# Shaping a minibinder against a beta-lactamase

The target is a protein identified as a beta-lactamase. Its binding site is built largely from loops, along with the strands at the start of the chain.

Target sequence: MRITKGVYLVGSGQIRLSNPFDCHVYLVDCGGDLLLIDAGVGLEPELIIANIREEGFDERKVTHLLLTHCHADHAGGCAEIKKRTGCDVVCTEAEGELLEKGTDEEMGLDVAKRSSIYPESYRFTHCKPDRIVDDGEAVRVGEYDIRVIVVPGHSWEPACYLLEMDGYKVLFSSDVVFYGGTIGIGNWPGSSLEEYRRNMRKLSNLSIDALLPGHYLWTLRDGQKSIDKAVENLKLAWVPPAWRHAHQHH

Starting binder, 67 residues: SRARIYEILVRLLSANHPDLTEEQAEEIVDQFFEVLDDDDDDDDEDDEEEIFLRFTDFLEDQGIKII

Here is the predicted structure of the unmutated complex.
């Protein structure tokens, strides 16, 4: 499904575009080279590949998969998608260690199964990252430089990815911040209100047009308002608005 | 298709607002499409980008908070 010029949704459980346990999975046309943001849960990766083909693309032109963080609904498809596309899997160091060899407990998958977010029979398929990236690093994909912004608080080292297309700024925020300024905090390893308070300001003053999160509504205009709302909420004495469904996506 | 977009908007609104009944979510999306039709634009049902952009504006104009 085309979101805007050059940006497509190719996986989503919430809108029944792919497996029910998938996050939003985005595809970016980088001028012939293709970029994926996240990989879904890994239960029906063929549906994501089929959606890429339905948009008229050759999945063998996916050169990069930028993983936002190592929760099952985002990372579980990394191994199988890499196998089918030949892409490089790119993530931060802490998320990459979990992706390669994290236990269910280290990944919060045990808590998610106890919470009925995933079936007890679900098994995470590990994947060795091809490239480790740091905060502030740029990843070249075709015509674009994708900026990495690491914002701890949802998980250990979740990456937001910043893309600029002819002055139009797109932030793939994953579960760091959602439309309306809610945050992805819950009872799993690496979730921290203190880290959110420390790090959310990294997303301030970016003039974001499109906010493309891992779940829920997205926006194609004034995406910075949602980020600014989250920053303001994190300054208050109260626990900020957290989405009521955090435990359903782990 | 417009029917597919209608279903997507109902699902996303219900996910963002679990306190809404399915009927309440459908009523909100129905109101949105009435507003969309009343604007006298050359409504391009294939322009999914414009529909999503206007839906978020509509929610804000109605005072419907996304939480």
């Amino acid at each position: 499904m085309r979101i805007t010029k050059g940006v497509y949704l190719v996986g989503s459980g919430q809108i029944r575009l792919s497996n029910p346990f998938d996050c939003h999975v985005y595809l970016v046309d980088c001028g012939g080279d293709l970029l994926l943001i996240d990989a879904g849960v890994g239960l029906e990766p063929e549906l994501i590949i089929a959606n890429i083909r339905e948009e008229g693309f050759d999945e063998r032109k996916v050169t990069h998969l930028l993983l936002t963080h190592c929760h099952a609904d985002h990372a579980g498809g990394c191994a199988e998608i890499k196998k089918r596309t030949g892409c490089d899997v790119v993530c931060t160091e802490a998320e990459g260690e979990l992706l390669e060899k994290g236990t269910d407990e280290e990944m919060g998958l045990d808590v998610a199964k106890r919470s009925s977010i995933y079936p007890e029979s679900y098994r995470f398929t590990h994947c060795k990252p091809d490239r480790i990236v740091d905060d502030g690093e740029a990843v070249r994909v075709g015509e674009y430089d994708i900026r990495v912004i690491v914002v701890p608080g949802h998980s250990w080292e979740p990456a937001c990815y910043l893309l600029e297309m002819d002055g139009y700024k797109v932030l793939f925020s994953s579960d760091v911040v959602f439309y309306g300024g809610t945050i992805g905090i819950g009872n799993w390893p690496g979730s921290s209100l203190e880290e959110y308070r420390r790090n959310m300001r990294k997303l301030s003053n970016l003039s974001i047009d499109a906010l493309l999160p891992g779940h829920y509504l997205w926006t194609l205009r004034d995406g910075q308002k949602s980020i600014d709302k989250a920053v303001e909420n994190l300054k208050l004495a109260w626990v900020p608005p957290a989405w009521r469904h955090a435990h359903q996506h782990h | 298709s417009r029917a597919r977009i209608y279903e997507i908007l109902v699902r996303l609104l219900s996910a963002n607002h679990p306190d809404l009944t399915e009927e309440q979510a459908e009523e909100i999306v129905d109101q949105f499409f009435e507003v969309l039709d009343d604007d006298d634009d050359d409504d391009d049902e294939d322009d999914e980008e414009e529909i999503f952009l206007r839906f978020t504006d509509f929610l804000e104009d109605q005072g419907i908070k996304i939480i």

The site includes the target's Met1 to Thr4, Gln14 to Arg16, Tyr179 and Tyr216 to Arg221. The binder faces it mainly with helices 1 and 3. All structures and binding effects here are a model's plausible estimates, and none has been measured.

Each mutant is made from, and compared with, the working design, meaning the best one up to that point. Mutations always refer to the binder.

## The binder's helices and tail

Q: What does Leu12Tyr + Phe55Met do?

A: Predicted affinity falls sharply. The binder's Leu12 had nestled among the target's Ile15, Tyr216, Leu217 and Trp218, while its Phe55 rested against the target's Leu217. The mutant cannot be placed reliably, so its contacts are unknown. A bulky, hydroxyl-bearing ring may fit this hydrophobic patch poorly, but the methionine could share the blame.

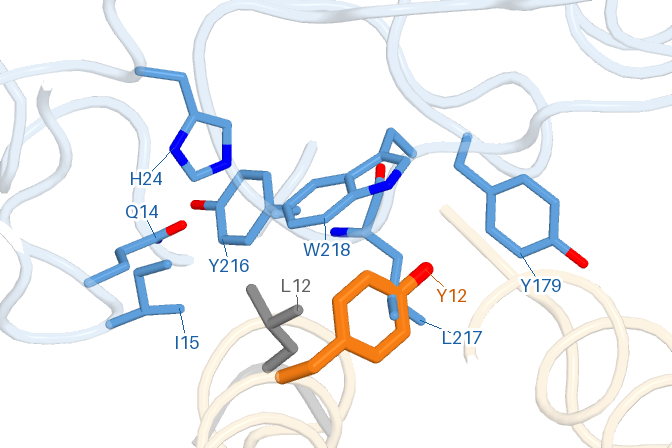
Leu12Tyr, laid onto the earlier pose, near the target's Ile15, Tyr216, Leu217 and Trp218, with the old side chain gray, the new one orange and target residues blue. Here and below, any dashes link polar atoms that lie close in one sampled model; the description keeps to bonds found in a majority of the models.

Q: How does Leu59Ala + Ile66Leu fare?

A: It is predicted to bind worse. In helix 3, Leu59 only grazed the target's Leu217, and alanine loses that touch. In the tail, Leu66 keeps the target's Tyr179 and adds Leu217, while the binder's Glu60 loses its hydrogen bond to that tyrosine. Shrinking the leucine might loosen the helix's packing, though neither mutation is isolated.

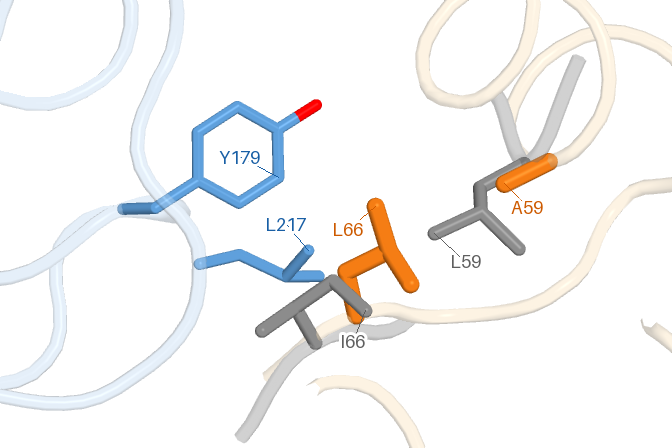
Leu59Ala + Ile66Leu with the target's Tyr179 and Leu217.

Q: What follows from Leu12Phe + Ile67Val?

A: Computed binding goes down steeply. Phe12 keeps leucine's partners and also reaches the target's His24, and Val67 meets the target's Thr182 as isoleucine did. However, the binder's Asn16 and Phe55 stop leaning on the target's Leu217, suggesting that the ring may push its neighbors away.

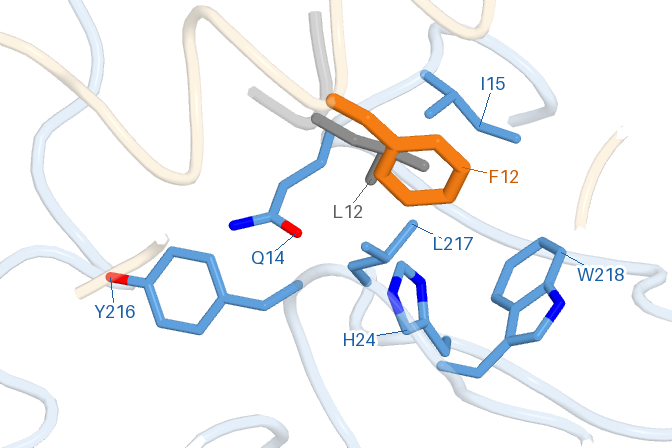
Leu12Phe among the target's Ile15, His24, Tyr216, Leu217 and Trp218.

Q: What happens when Glu7Arg reverses a charge in helix 1?

A: Predicted affinity is essentially unchanged. Neither side chain engages the target consistently. The binder's Arg11 gains a hydrogen bond to the backbone of the target's Ile15, while its Phe52 leaves the target's Met1. The mutation is not kept.

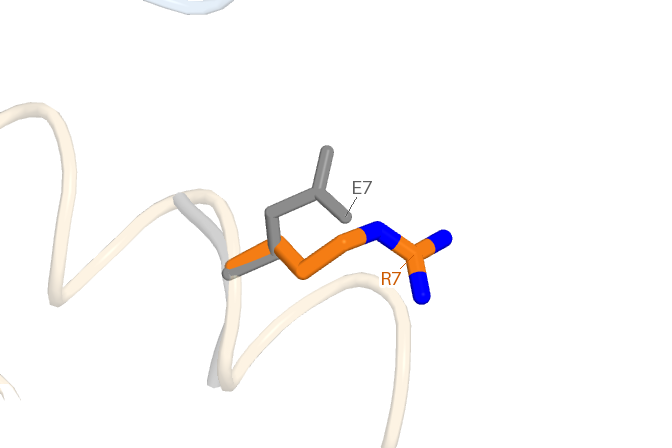
Glu7Arg, with no target residue close enough to draw.

## Around the target's Trp218 and Leu220

Q: What does Leu53Ile do in helix 3?

A: Predicted affinity increases. Leucine lay against the target's Arg221, whereas isoleucine meets its Leu220. Pairing hydrophobic side chains plausibly buries them more effectively. The binder's Glu60 loses its hydrogen bond to the target's Tyr179 here too, so that bond seems dispensable. This mutant becomes the working design.

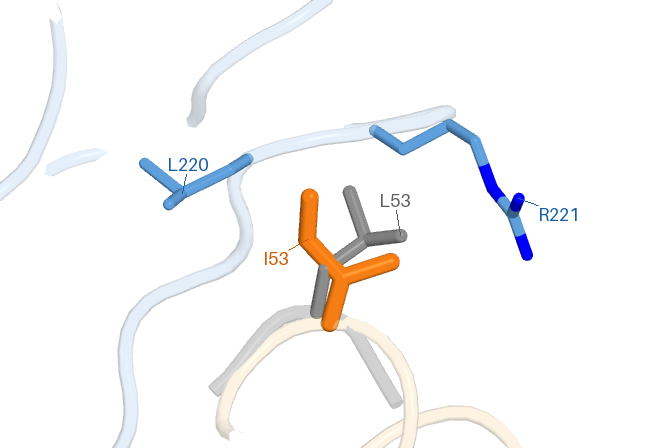
Leu53Ile beside the target's Leu220 and Arg221.

Q: How does Leu12Ile + Ser14Asp compare?

A: The pair is predicted to impair binding. Ile12 retains the target's Ile15 and Leu217 but trades Trp218 for Tyr216. Asp14 reaches the target's His249, where serine had no regular partner. The binder's Asn16 and Phe55 again lose their packing against the target's Leu217. Isoleucine branches nearer the backbone and may fill leucine's space poorly, although the aspartate could also matter.

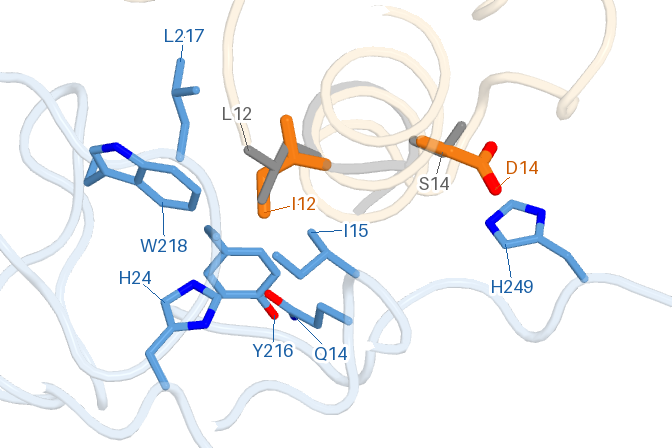
Leu12Ile + Ser14Asp with the target's Ile15, Tyr216, Leu217, Trp218 and His249.

Q: What is the effect of Glu48Phe?

A: Computed binding goes up. The glutamate in helix 3 made no lasting contact, but phenylalanine settles against the target's Met1 and Trp218. Its ring probably covers hydrophobic surface that a carboxylate suits poorly. The binder's Phe52 also gains the target's Leu220, while Arg4 and Ile66 let go of the target's Met1 and Tyr179, respectively. Phe48 joins Ile53 in the working design.

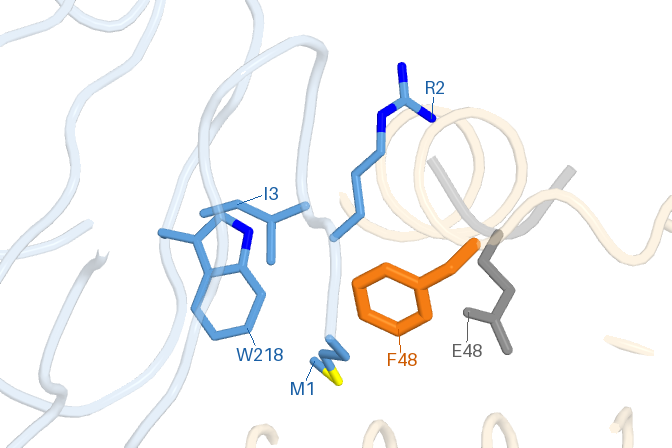
Glu48Phe near the target's Met1, Arg2, Ile3 and Trp218.

Q: What does Leu12Phe do on its own?

A: Predicted affinity decreases greatly. The ring keeps the target's Ile15, Leu217 and Trp218 and adds Gln14 and Tyr216, while the binder's Phe52 loses the target's Leu220. This time the cost belongs to phenylalanine alone. The space seems shaped for leucine, and touching more residues need not mean fitting better.

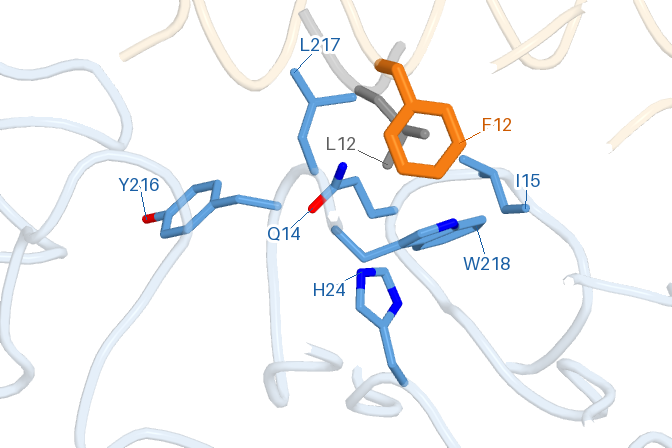
Leu12Phe surrounded by the target's Gln14, Ile15, Tyr216, Leu217 and Trp218.

## Helix 1 and the binder's loops

Q: What comes of Leu9Phe + Asp40His?

A: Computed binding stays about level. Position 9 in helix 1 and position 40 in an acidic loop have no persistent target partner before or after, which probably explains the indifference. Neither mutation is carried forward.

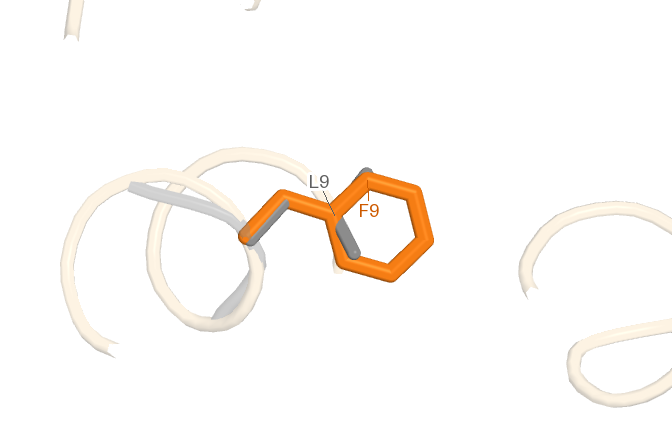
Leu9Phe, with no target residue near enough to show.

Q: How does Ile8Thr + Arg11Met fare?

A: Predicted affinity holds steady. Thr8 meets the target's Met1 and Ile15 just as isoleucine did. Met11 still lies along the target's Ile15 and Arg16, without placing a positive charge beside that arginine. Both positions may be tolerant, or relieved repulsion may offset a smaller, more polar residue at 8. The working design stays as it is.

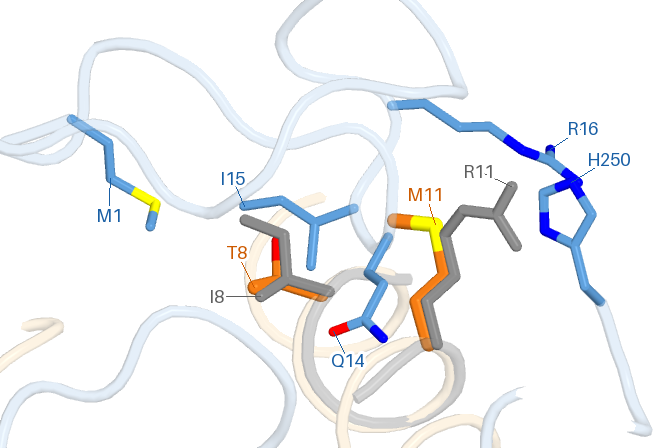
Ile8Thr + Arg11Met with the target's Met1, Gln14, Ile15 and Arg16.

Q: What happens with Pro18Thr + Phe55Val?

A: Predicted affinity falls. In the loop after helix 1, Pro18 touched the target's Arg244 and His247, with a backbone hydrogen bond to the latter, and Phe55 touched the target's Leu217. Neither replacement holds these contacts. The binder's Asn16 also loses both its packing and its hydrogen bond with the target's Leu217. A more flexible loop or valine's shorter reach could be responsible.

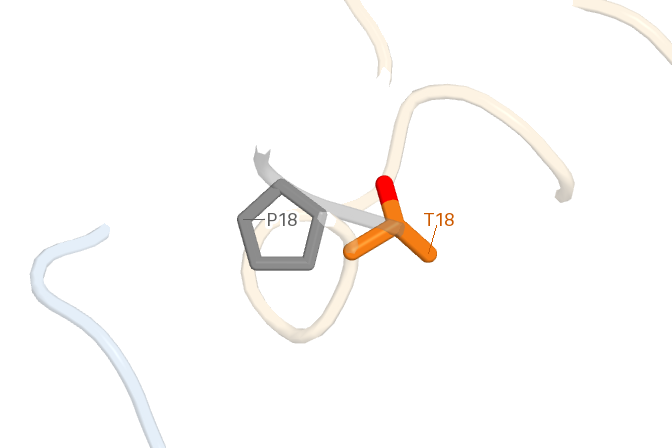
Pro18Thr, with the old binder laid onto the new pose and no target residue close enough to draw.

Q: What does Arg11Lys do?

A: It is predicted to bind about equally well. Like arginine, lysine lies against the target's Ile15 and Arg16 and brings a positive charge near the latter. The chemistry changes little, and the working design retains arginine.

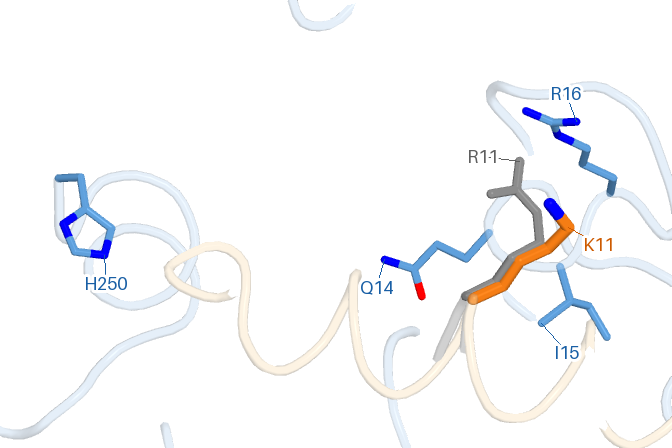
Arg11Lys beside the target's Gln14, Ile15 and Arg16.

## Near the target's Tyr179, Tyr216 and Leu217

Q: How does Thr56Tyr + Ile67Tyr turn out?

A: Computed binding goes down by a wide margin. In helix 3, Tyr56 keeps threonine's contact with the target's Tyr179 and adds Thr219. At the binder's tip, Tyr67 gives up isoleucine's contact with the target's Pro241 and merely brushes Tyr179, Gly180 and Thr182. Crowding is possible, but these contacts do not clearly explain so large a loss.

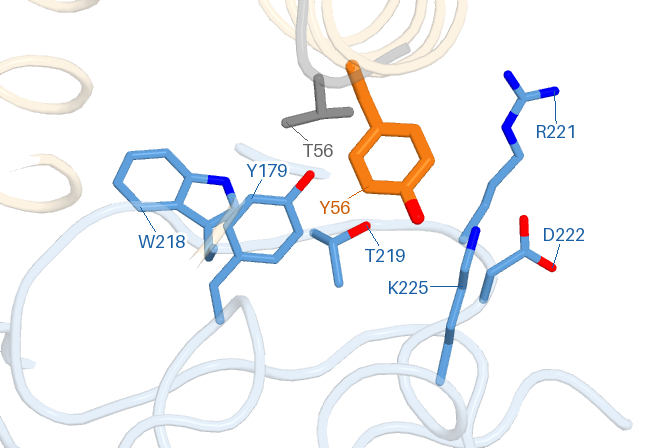
Thr56Tyr near the target's Tyr179, Trp218, Thr219 and Arg221.

Q: What is the result of Ala15Leu + Asn16Tyr?

A: This mutant is predicted to bind worse. At the end of helix 1, Leu15 keeps alanine's partners, the target's Gln14 and Tyr216. Asn16 had touched the target's Tyr216 and Leu217 and hydrogen-bonded to the latter's backbone. Tyr16 keeps Leu217 and reaches Trp243, but loses Tyr216 and the bond. The short amide probably suits this spot better, though leucine's bulk may contribute.

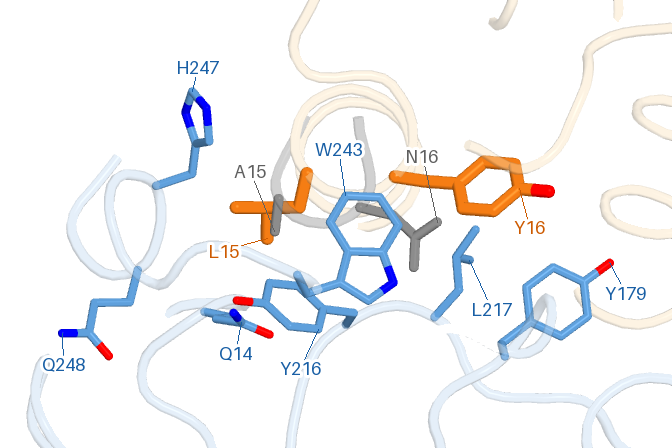
Ala15Leu + Asn16Tyr with the target's Gln14, Tyr216, Leu217 and Trp243.

Q: What about Asp19Gln?

A: Predicted affinity scarcely moves. The loop aspartate only skimmed the target's Arg244 and His247, and glutamine finds no stable partner. Those glancing contacts apparently contribute little. The mutation is left behind.

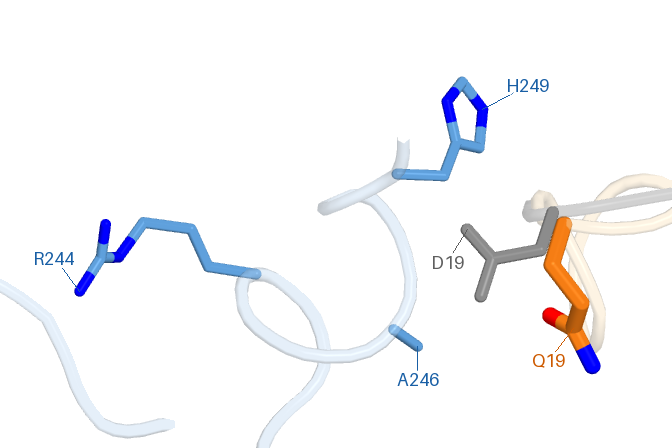
Asp19Gln near the target's Arg244, Ala246 and His249.

Q: What does His17Phe + Phe52Tyr do?

A: Predicted affinity rises. Tyr52 preserves phenylalanine's packing against the target's Leu217, Trp218 and Leu220 and adds a hydrogen bond to the Trp218 backbone. In the loop, Phe17 lightly touches the target's Tyr179, Leu217 and His247, where histidine had no consistent contact. The binder's Thr56 loses the target's Tyr179. The new bond is an appealing explanation, but neither mutation is tested alone. Both enter the working design.

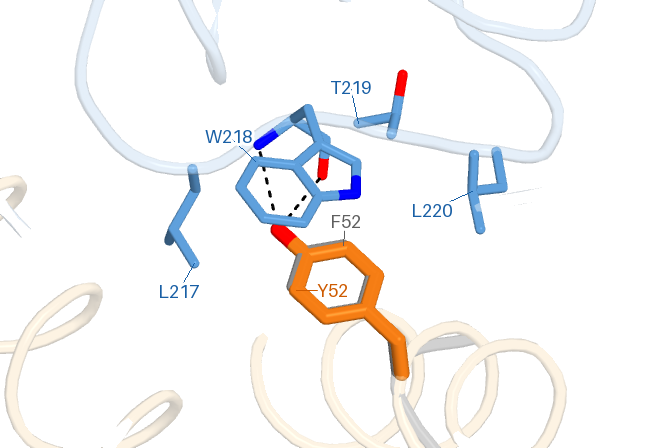
Phe52Tyr against the target's Leu217, Trp218, Thr219 and Leu220.

Q: How does Arg11Gln + Ala15Pro fare?

A: Predicted affinity decreases. Gln11 keeps the target's Ile15, leaves Arg16 and forms a backbone hydrogen bond with Gln14. Pro15 keeps alanine's contact with the target's Gln14 and adds Tyr216. Proline lacks the backbone hydrogen that helices rely on, so it may distort helix 1 beside the binder's Asn16, though glutamine cannot be ruled out.

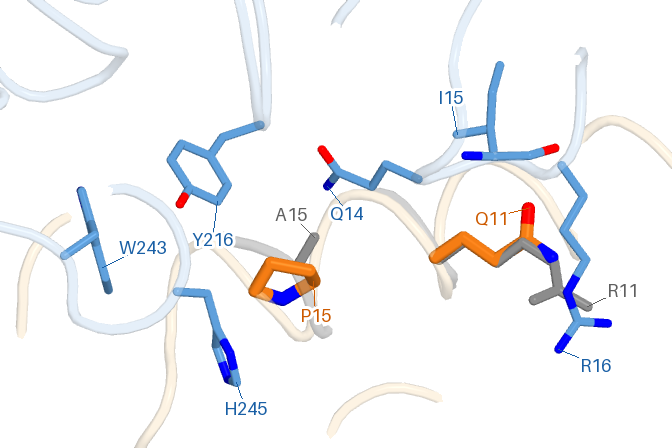
Arg11Gln + Ala15Pro with the target's Gln14, Ile15, Arg16 and Tyr216.

## The whole interface

The best design carries His17Phe + Glu48Phe + Phe52Tyr + Leu53Ile. It is predicted to bind far better than the starting binder, and its interface is modelled with confidence.

Final sequence: SRARIYEILVRLLSANFPDLTEEQAEEIVDQFFEVLDDDDDDDDEDDFEEIYIRFTDFLEDQGIKII

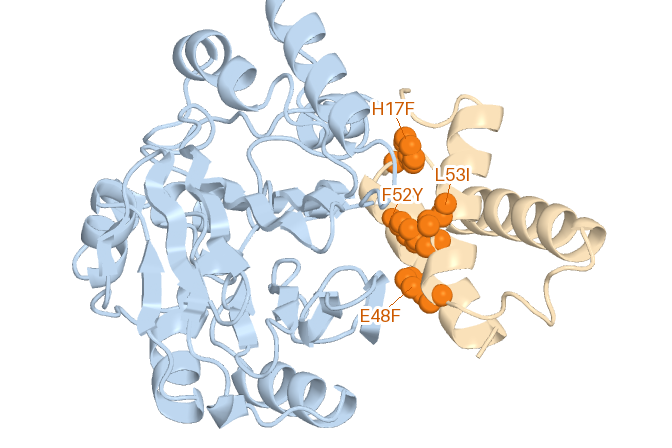
The final complex, with the target pale blue, the binder pale orange and side chains that differ from the start as orange spheres.

The predictions favor close-fitting hydrophobic coverage of the target's Met1, Ile15, Leu217, Trp218 and Leu220. On the binder, that means leucine at 12, an aromatic ring at 48 and isoleucine at 53. Tyrosine at 52 combines packing with a hydrogen bond, although its predicted benefit is shared with Phe17.

Polar contacts accompany this core. The binder's Asn16 bonds to the backbone of the target's Leu217, its Glu49 pairs with the target's Arg2 and Thr4, and its Glu60 forms a salt bridge with the target's Lys225. Neither glutamate is mutated, so their value is untested.

Binder positions 7, 9, 19 and 40 appear tolerant of the changes tried, as do 8 and 11 for threonine with methionine, or 11 for lysine. The predictions argue most clearly against an aromatic ring at 12. More tentatively, since the evidence comes from paired mutations, they favor keeping Ala15, Asn16, Pro18, Phe55 and Leu59, and avoiding tyrosines at 56 and 67 together.